Client: What is the target, and where does the antibody sit?

Consultant: It is a cysteine-rich CPXCG protein from Sulfurospirillum, possibly a single domain. The site spans several strands and the loops toward its C-terminus. All structures and binding effects here are computed, and none has been tested experimentally.

Client: These are the sequences, each chain numbered sequentially.

Target: MNHTLFDKTITCPYCWESFSIFIEPSLELGECYVEDCYVCCRPMEIYIASKDDDLIEIRIQRIEGNAF

Starting antibody Fv: VH: QVQLVQSGAEVKKPGSSVKVSCKASGYTFSDRGIHWVRQAPGQGLEWIGYIILGYGSIEYNQNFKDKATITADESTNTAYMELSSLRSEDTAFYFCARRHPTLDYWGQGTTVTVSS VL: DIQLTQSPSSLSASVGDRVTMSCKSSQSLLEFPNLANPFAWYQQKPGKAPKLLIYWVDTLQSGVPSRFSGSGSGTDFTLTISSLQPEDIATYYCHQSQSGHTFGGGTKLEIK

Modelled complex:
Amino acid sequence: MNHTLFDKTITCPYCWESFSIFIEPSLELGECYVEDCYVCCRPMEIYIASKDDDLIEIRIQRIEGNAF
Amino acid sequence: QVQLVQSGAEVKKPGSSVKVSCKASGYTFSDRGIHWVRQAPGQGLEWIGYIILGYGSIEYNQNFKDKATITADESTNTAYMELSSLRSEDTAFYFCARRHPTLDYWGQGTTVTVSS
Amino acid sequence: DIQLTQSPSSLSASVGDRVTMSCKSSQSLLEFPNLANPFAWYQQKPGKAPKLLIYWVDTLQSGVPSRFSGSGSGTDFTLTISSLQPEDIATYYCHQSQSGHTFGGGTKLEIK
Repeated sequence: MNHTLFDKTITCPYCWESFSIFIEPSLELGECYVEDCYVCCRPMEIYIASKDDDLIEIRIQRIEGNAF
Repeated sequence: QVQLVQSGAEVKKPGSSVKVSCKASGYTFSDRGIHWVRQAPGQGLEWIGYIILGYGSIEYNQNFKDKATITADESTNTAYMELSSLRSEDTAFYFCARRHPTLDYWGQGTTVTVSS
Repeated sequence: DIQLTQSPSSLSASVGDRVTMSCKSSQSLLEFPNLANPFAWYQQKPGKAPKLLIYWVDTLQSGVPSRFSGSGSGTDFTLTISSLQPEDIATYYCHQSQSGHTFGGGTKLEIK
């Protein structure tokens, strides 16, 4: 299955629900922003872990608090 | 240029309390958590808790829930940890640290000595 | 709570040696696509605060020498120093923040 460069399927680190998010194309390598999980409403940190013309990799972590 | 500067060493008697400060600079204070970690002499690291003002979030290690109170003041970019009902086993170095993406910048540490 | 067990508790090696140390967690640290694994390594020298070396299992912190590397998954994690230097004398701690915050007991590294 082909994914667009900026649409990513992710799993929420709090509630474990999976869904797609859109990554803002202007974000640079090493930048971080916060987006709320649309299911549980808790804030997720989204880091740009690698970026080139054809690929973007992200890392998602909880802003804080226990996962379980 | 991130910097965390902690208050000076404290010598306390059993049963008293102490409040340690951690002044942050070089970043937006409310956006990141300040964590507190202790280290008894010759021992390992023990996590106490955190505060994140921008998200209204405070959590404690269960072992410290009745011992530590963590607060912060955004107007001075300062986090505080108060230890109550001090006992000799609370003698330790106490560190503050910022989390981004984990504990990346640490304060210099504050020695708290509890002796009768 | 997730417990972290480091081994060995102390380690002696010569300058230039490849050094490895282990950290085992009592529960698997979960791995999902695009989810950060919140496992880290810290270096602490006597009288100083800990210094972050590695986060997300294998990502090197800015300013940390490239002779340090991390690896592992699940319950088993390793810190490696490819060529030991005199300034690497320290105690090394692993750390997880998937469930609470837990540090390992430390590995004290000495030069022969």

True or false: the mutant with heavy H to F at position 100, light N to D at 34 and light L to F at 35 binds less tightly than our starting template.

Consultant: True, it is predicted to bind less tightly. Heavy F100 adds target C32 to its Y47 contact, while light F35 trades target I60 and gains T11 and W16. Light D34 loses the hydrogen bond to the target's T9 backbone, a plausible cost.

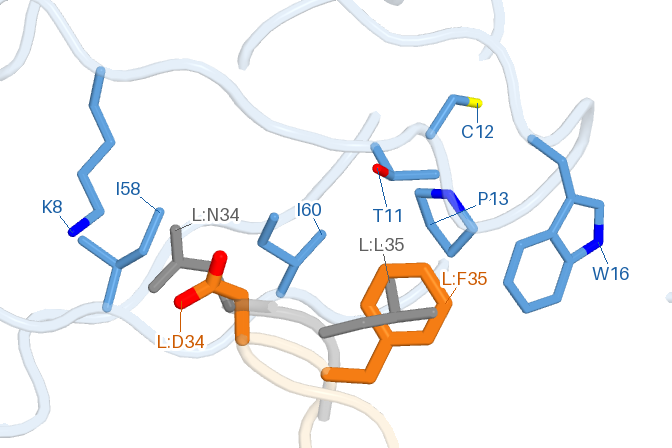
Light N to D at 34 and L to F at 35 near target T11, W16 and I60, with old side chains gray, new ones orange and target residues blue. Each close-up shows one of several predicted models, with close polar atoms joined by dashes; some don't hold up in repeat predictions, and the text doesn't count them.

Client: With heavy Y to K at 55, heavy E to L at 59 and light S to Q at 97, does binding go down?

Consultant: Yes, sharply in the prediction. Heavy Y55 covers target P43 and I63, whereas the slimmer lysine reaches only I63. The other new residues merely graze the target, and heavy R32 loses its salt bridge to target E45.

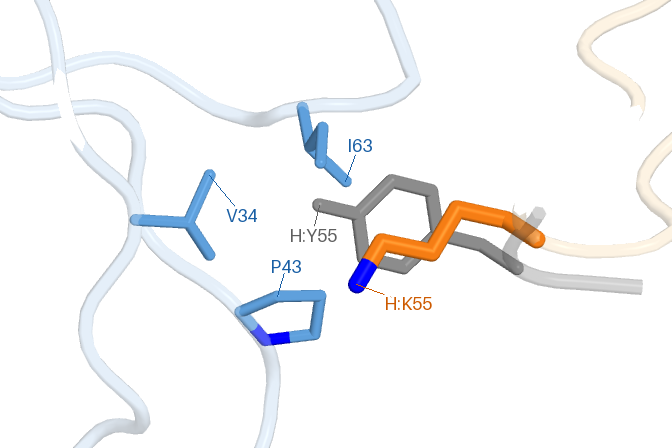
Heavy Y to K at 55 near target P43 and I63.

Client: Do heavy P to R at 101 and light F to I at 32 improve recognition?

Consultant: No, predicted recognition is about the same, so the template stays. Heavy R101 keeps proline's contacts with target Y47 and Q61, adding a backbone hydrogen bond to Y47. Light I32 lies against target T11 and W16, as phenylalanine does.

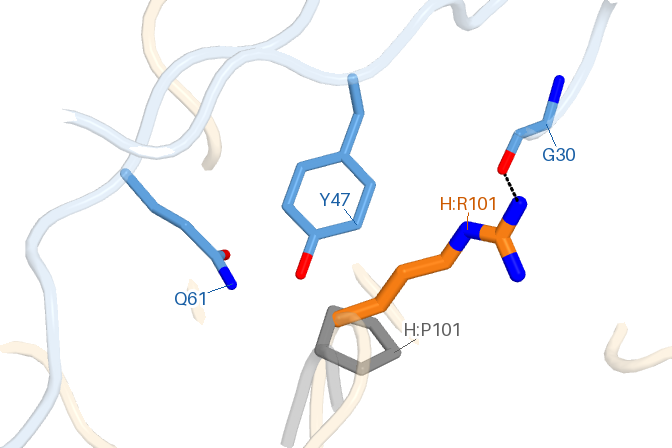
Heavy P to R at 101 near target Y47 and Q61.

Client: Do heavy R to K at 99, light L to Y at 30 and light L to V at 35 leave binding unchanged?

Consultant: Yes, roughly, in the model. Light Y30 and V35 both touch target W16. Heavy K99 gives up arginine's salt bridges to target E45 and E64, so those may matter less than they appear to. The template stays.

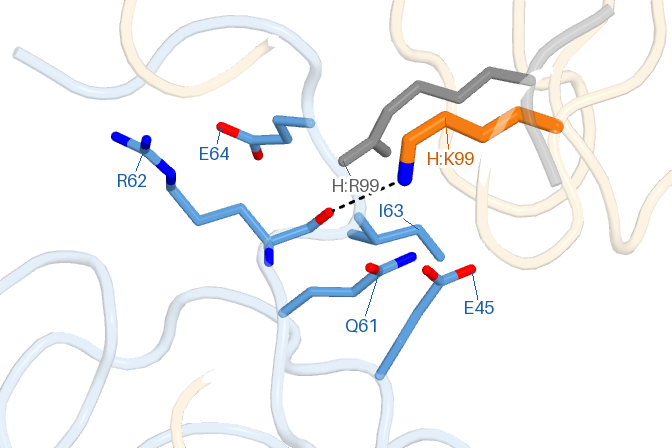
Heavy R to K at 99 near target E45 and E64.

Client: Would light P to H at 33, S to D at 97 and H to Y at 101 loosen the hold?

Consultant: No, they are predicted to tighten it, making this the template. Light Y101 reaches further than histidine, hydrogen-bonding to the target's G65 backbone and resting on N66. Light D97 pairs backbones with target A67, while H33 only brushes T9. The credit cannot be divided.

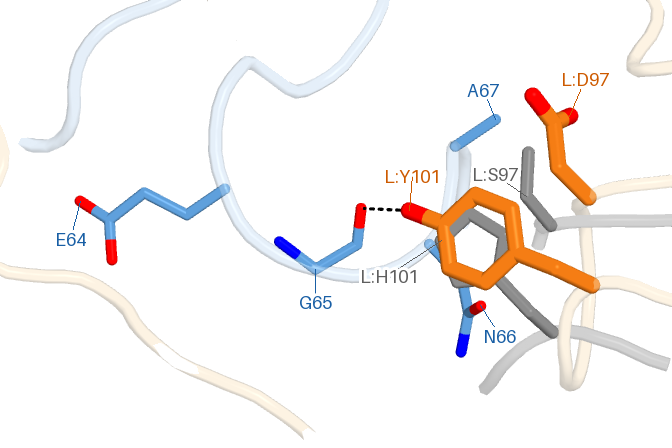
Light H to Y at 101 and S to D at 97 near target G65, N66 and A67.

Client: Does the mutant with heavy G to A at 33, I to L at 52 and P to A at 101 keep, gain or lose binding?

Consultant: It is predicted to lose a great deal. Heavy L52 and A101 retain their predecessors' contacts, and A33 makes no lasting one. Heavy Y50 lets go of target G65, but the contacts hardly explain so large a drop.

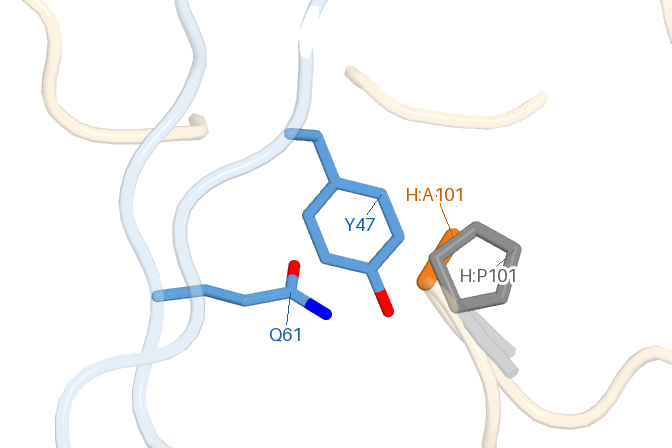
Heavy P to A at 101 near target Y47 and Q61.

Client: True or false: heavy P to A at 101 with light F to G at 32 binds less tightly.

Consultant: True, as modelled. Alanine again keeps target Y47 and Q61. Glycine removes the ring that lies against target T11 and W16, which may contribute.

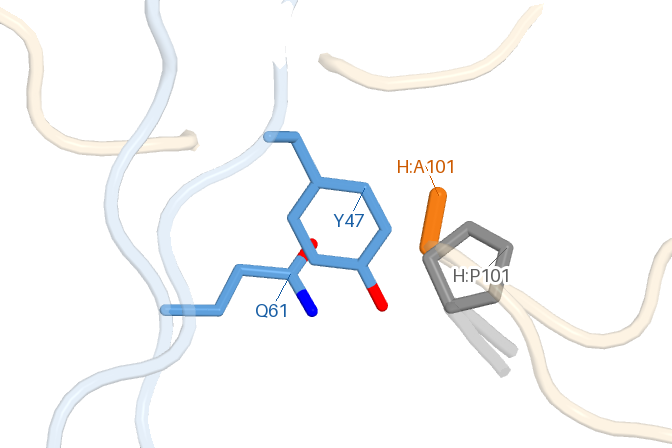
Heavy P to A at 101 beside target Y47 and Q61.

Client: After light N to Y at 34, L to Y at 35 and Y to H at 101, does binding fall?

Consultant: Yes, predicted binding falls. Light Y34 gains packing on target K8 and I10 but loses the T9 hydrogen bond. Light Y35 keeps only target P13 from leucine's hydrophobic patch, and H101 falls away from G65 and N66.

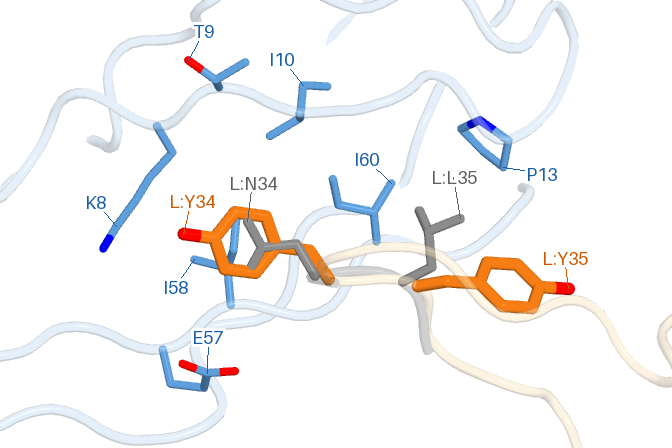
Light N to Y at 34 and L to Y at 35 near target K8, I10 and P13.

Client: Do light G to S at 100 and Y to G at 101 improve recognition?

Consultant: No, computed recognition worsens. Light S100 loses glycine's backbone hydrogen bond to target N66, and G101 has no side chain to reach G65 or N66. Both changes probably weaken the grip on this loop.

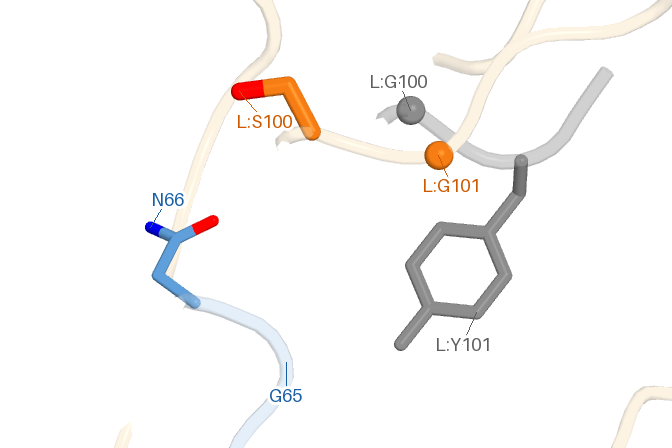
Light G to S at 100 and Y to G at 101 near target G65 and N66.

Client: Do heavy Y to N at 50, light L to I at 35 and light G to A at 100 leave binding unchanged?

Consultant: No, it is predicted to go down. The shorter heavy N50 loses target G65, and light A100 loses the N66 hydrogen bond. Light I35 keeps target P13 and W16 but leaves I60 and F68.

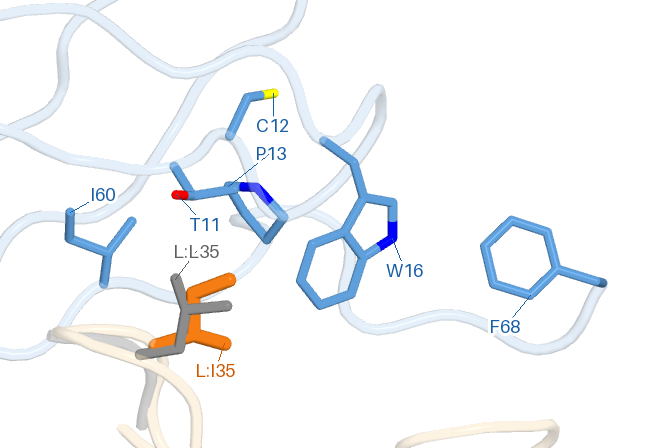
Light L to I at 35 near target P13, W16, I60 and F68.

Client: Would heavy I to L at 52, light L to P at 30 and light F to G at 32 loosen the hold?

Consultant: No, the modelled hold tightens, and this becomes the template. Heavy L52 moves from target I63 to E64, which also gains a hydrogen bond from heavy H35. Light P30 keeps target W16, while G32 gives it up. Both L52 and G32 appear in earlier, weaker mutants, so context seems to matter.

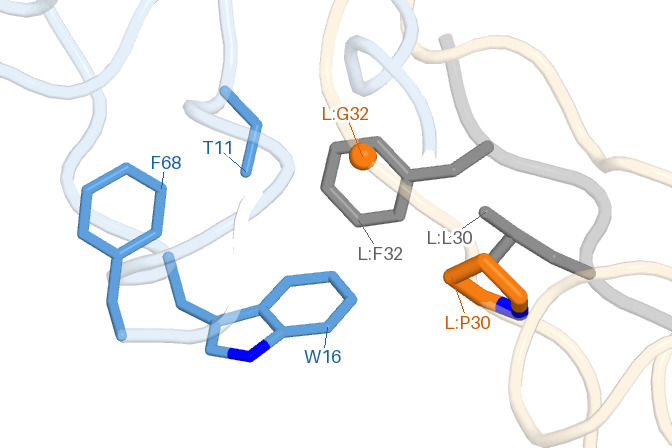
Light L to P at 30 and F to G at 32 near target T11, W16 and F68.

Client: Does heavy S to G at 57 with light N to D at 34 keep, gain or lose binding?

Consultant: It is predicted to lose binding. Heavy S57 only skims target E64, so suspicion falls on light 34. Asparagine's amide can donate a hydrogen bond to the target's T9 backbone, which charged aspartate cannot.

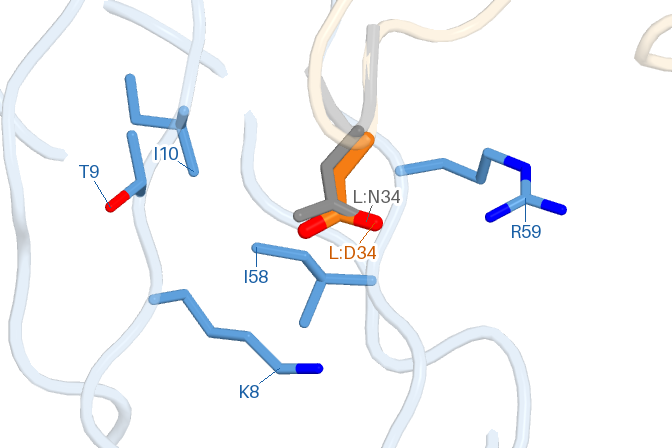
Light N to D at 34 near target T9 and I58.

Client: True or false: heavy P to M at 101 with light P to L at 38 binds less tightly.

Consultant: False; it is predicted to bind more tightly and becomes the template. Light L38 packs against target Q61, where proline makes no stable contact. Heavy M101 retains target Y47 and Q61, while heavy R32 and H100 gain hydrogen bonds to Y47. Either mutation could be responsible.

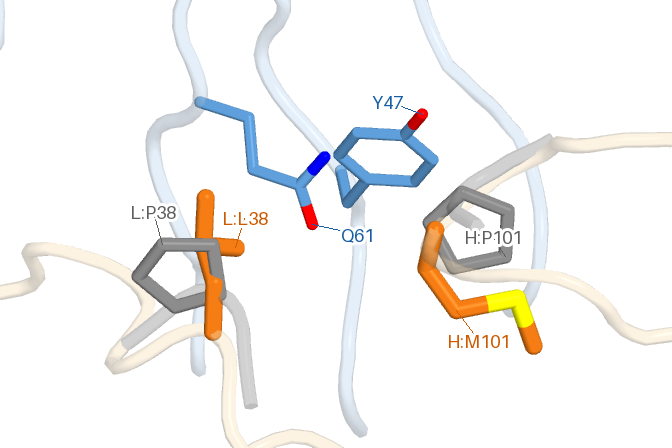
Heavy P to M at 101 and light P to L at 38 near target Y47 and Q61.

Client: With light H to P at 33 and N to D at 34, does binding go down?

Consultant: Yes, steeply in the prediction. In this template, light H33 lies along target T9 and I10 and pairs backbones with T11. Proline, lacking a backbone NH, loses all of that, and D34 again drops the T9 bond.

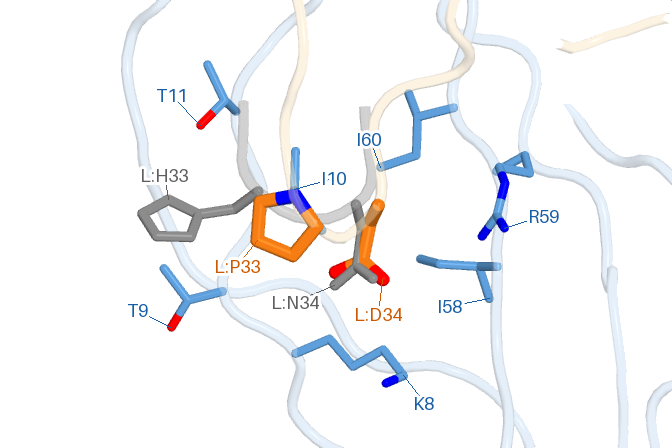
Light H to P at 33 and N to D at 34 near target T9, I10 and T11.

Client: Do heavy H to R at 35 and light N to K at 34 improve recognition?

Consultant: No, predicted recognition is far worse. Heavy R35 loses the hydrogen bond to target E64, light K34 loses T9, I58 and I60, and the antibody shifts position. These long, charged side chains may simply not fit.

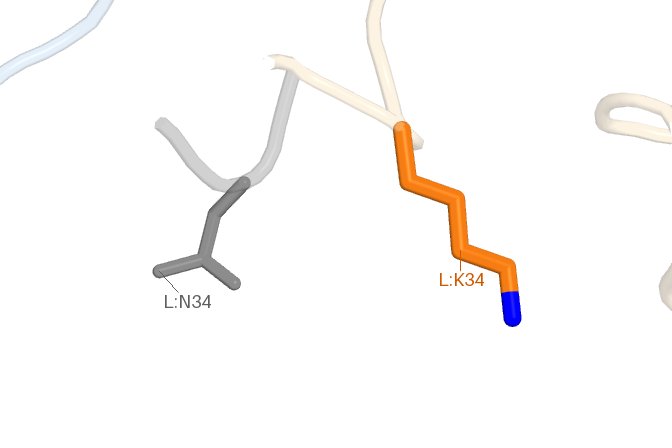
Light N to K at 34, with the old binder overlaid on the new pose and no target residue close enough to draw.

Client: Do light N to D at 34 and W to D at 56 leave binding unchanged?

Consultant: No, computed binding drops greatly. Light W56 spreads over target Y47, A49 and R59 and hydrogen-bonds to Q61; the small aspartate offers only a hydrogen bond to Y47. Light D34 loses target T9 and I58, and the pose moves.

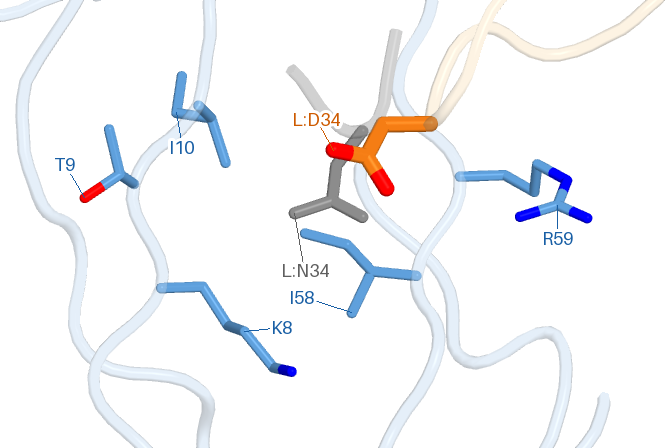
Light N to D at 34 near target T9, I58 and R59.

Client: Would heavy L to E at 52, light L to S at 35 and light L to I at 38 loosen the hold?

Consultant: Yes, considerably in the model. Light S35 swaps hydrophobic packing on target P13 and W16 for a hydrogen bond to the T11 backbone. Heavy E52 puts a negative charge near target E64, probably unfavorably. Light I38 keeps target Q61.

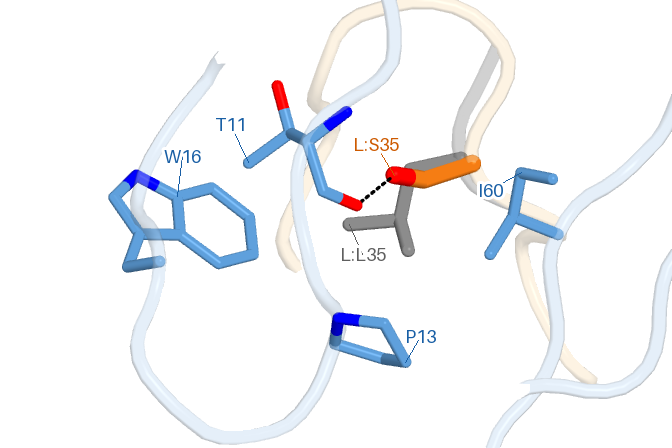
Light L to S at 35 near target T11, P13 and W16.

Client: Which design is best overall?

Consultant: The template carrying heavy L52 and M101 with light P30, G32, H33, L38, D97 and Y101. It is predicted to bind far better than the start, with a confidently modelled interface.

Final sequence: VH: QVQLVQSGAEVKKPGSSVKVSCKASGYTFSDRGIHWVRQAPGQGLEWIGYILLGYGSIEYNQNFKDKATITADESTNTAYMELSSLRSEDTAFYFCARRHMTLDYWGQGTTVTVSS VL: DIQLTQSPSSLSASVGDRVTMSCKSSQSLPEGHNLANLFAWYQQKPGKAPKLLIYWVDTLQSGVPSRFSGSGSGTDFTLTISSLQPEDIATYYCHQDQSGYTFGGGTKLEIK

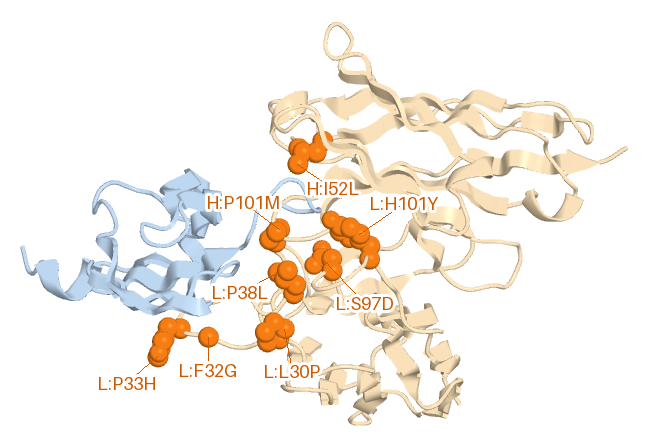
The final complex, target pale blue and binder pale orange, with side chains that differ from the start as orange spheres.

Client: What does this target want from a binder?

Consultant: The predictions favor light H33 and N34 hydrogen-bonding to the target's backbone at T11, T9 and I60, with hydrophobic light L35 on P13 and W16. Around target Y47 and Q61, they favor the broad ring of light W56 and nonpolar light L38 and heavy M101. Along target I63 to N66, they favor heavy H35, tyrosines at heavy 50, heavy 55 and light 101, and glycine at light 100.

They argue against replacing light N34, restoring proline at light 33, shrinking those aromatic residues, or putting serine at light 35 or an acid near target E64. Since every mutant combines mutations, each preference remains an inference.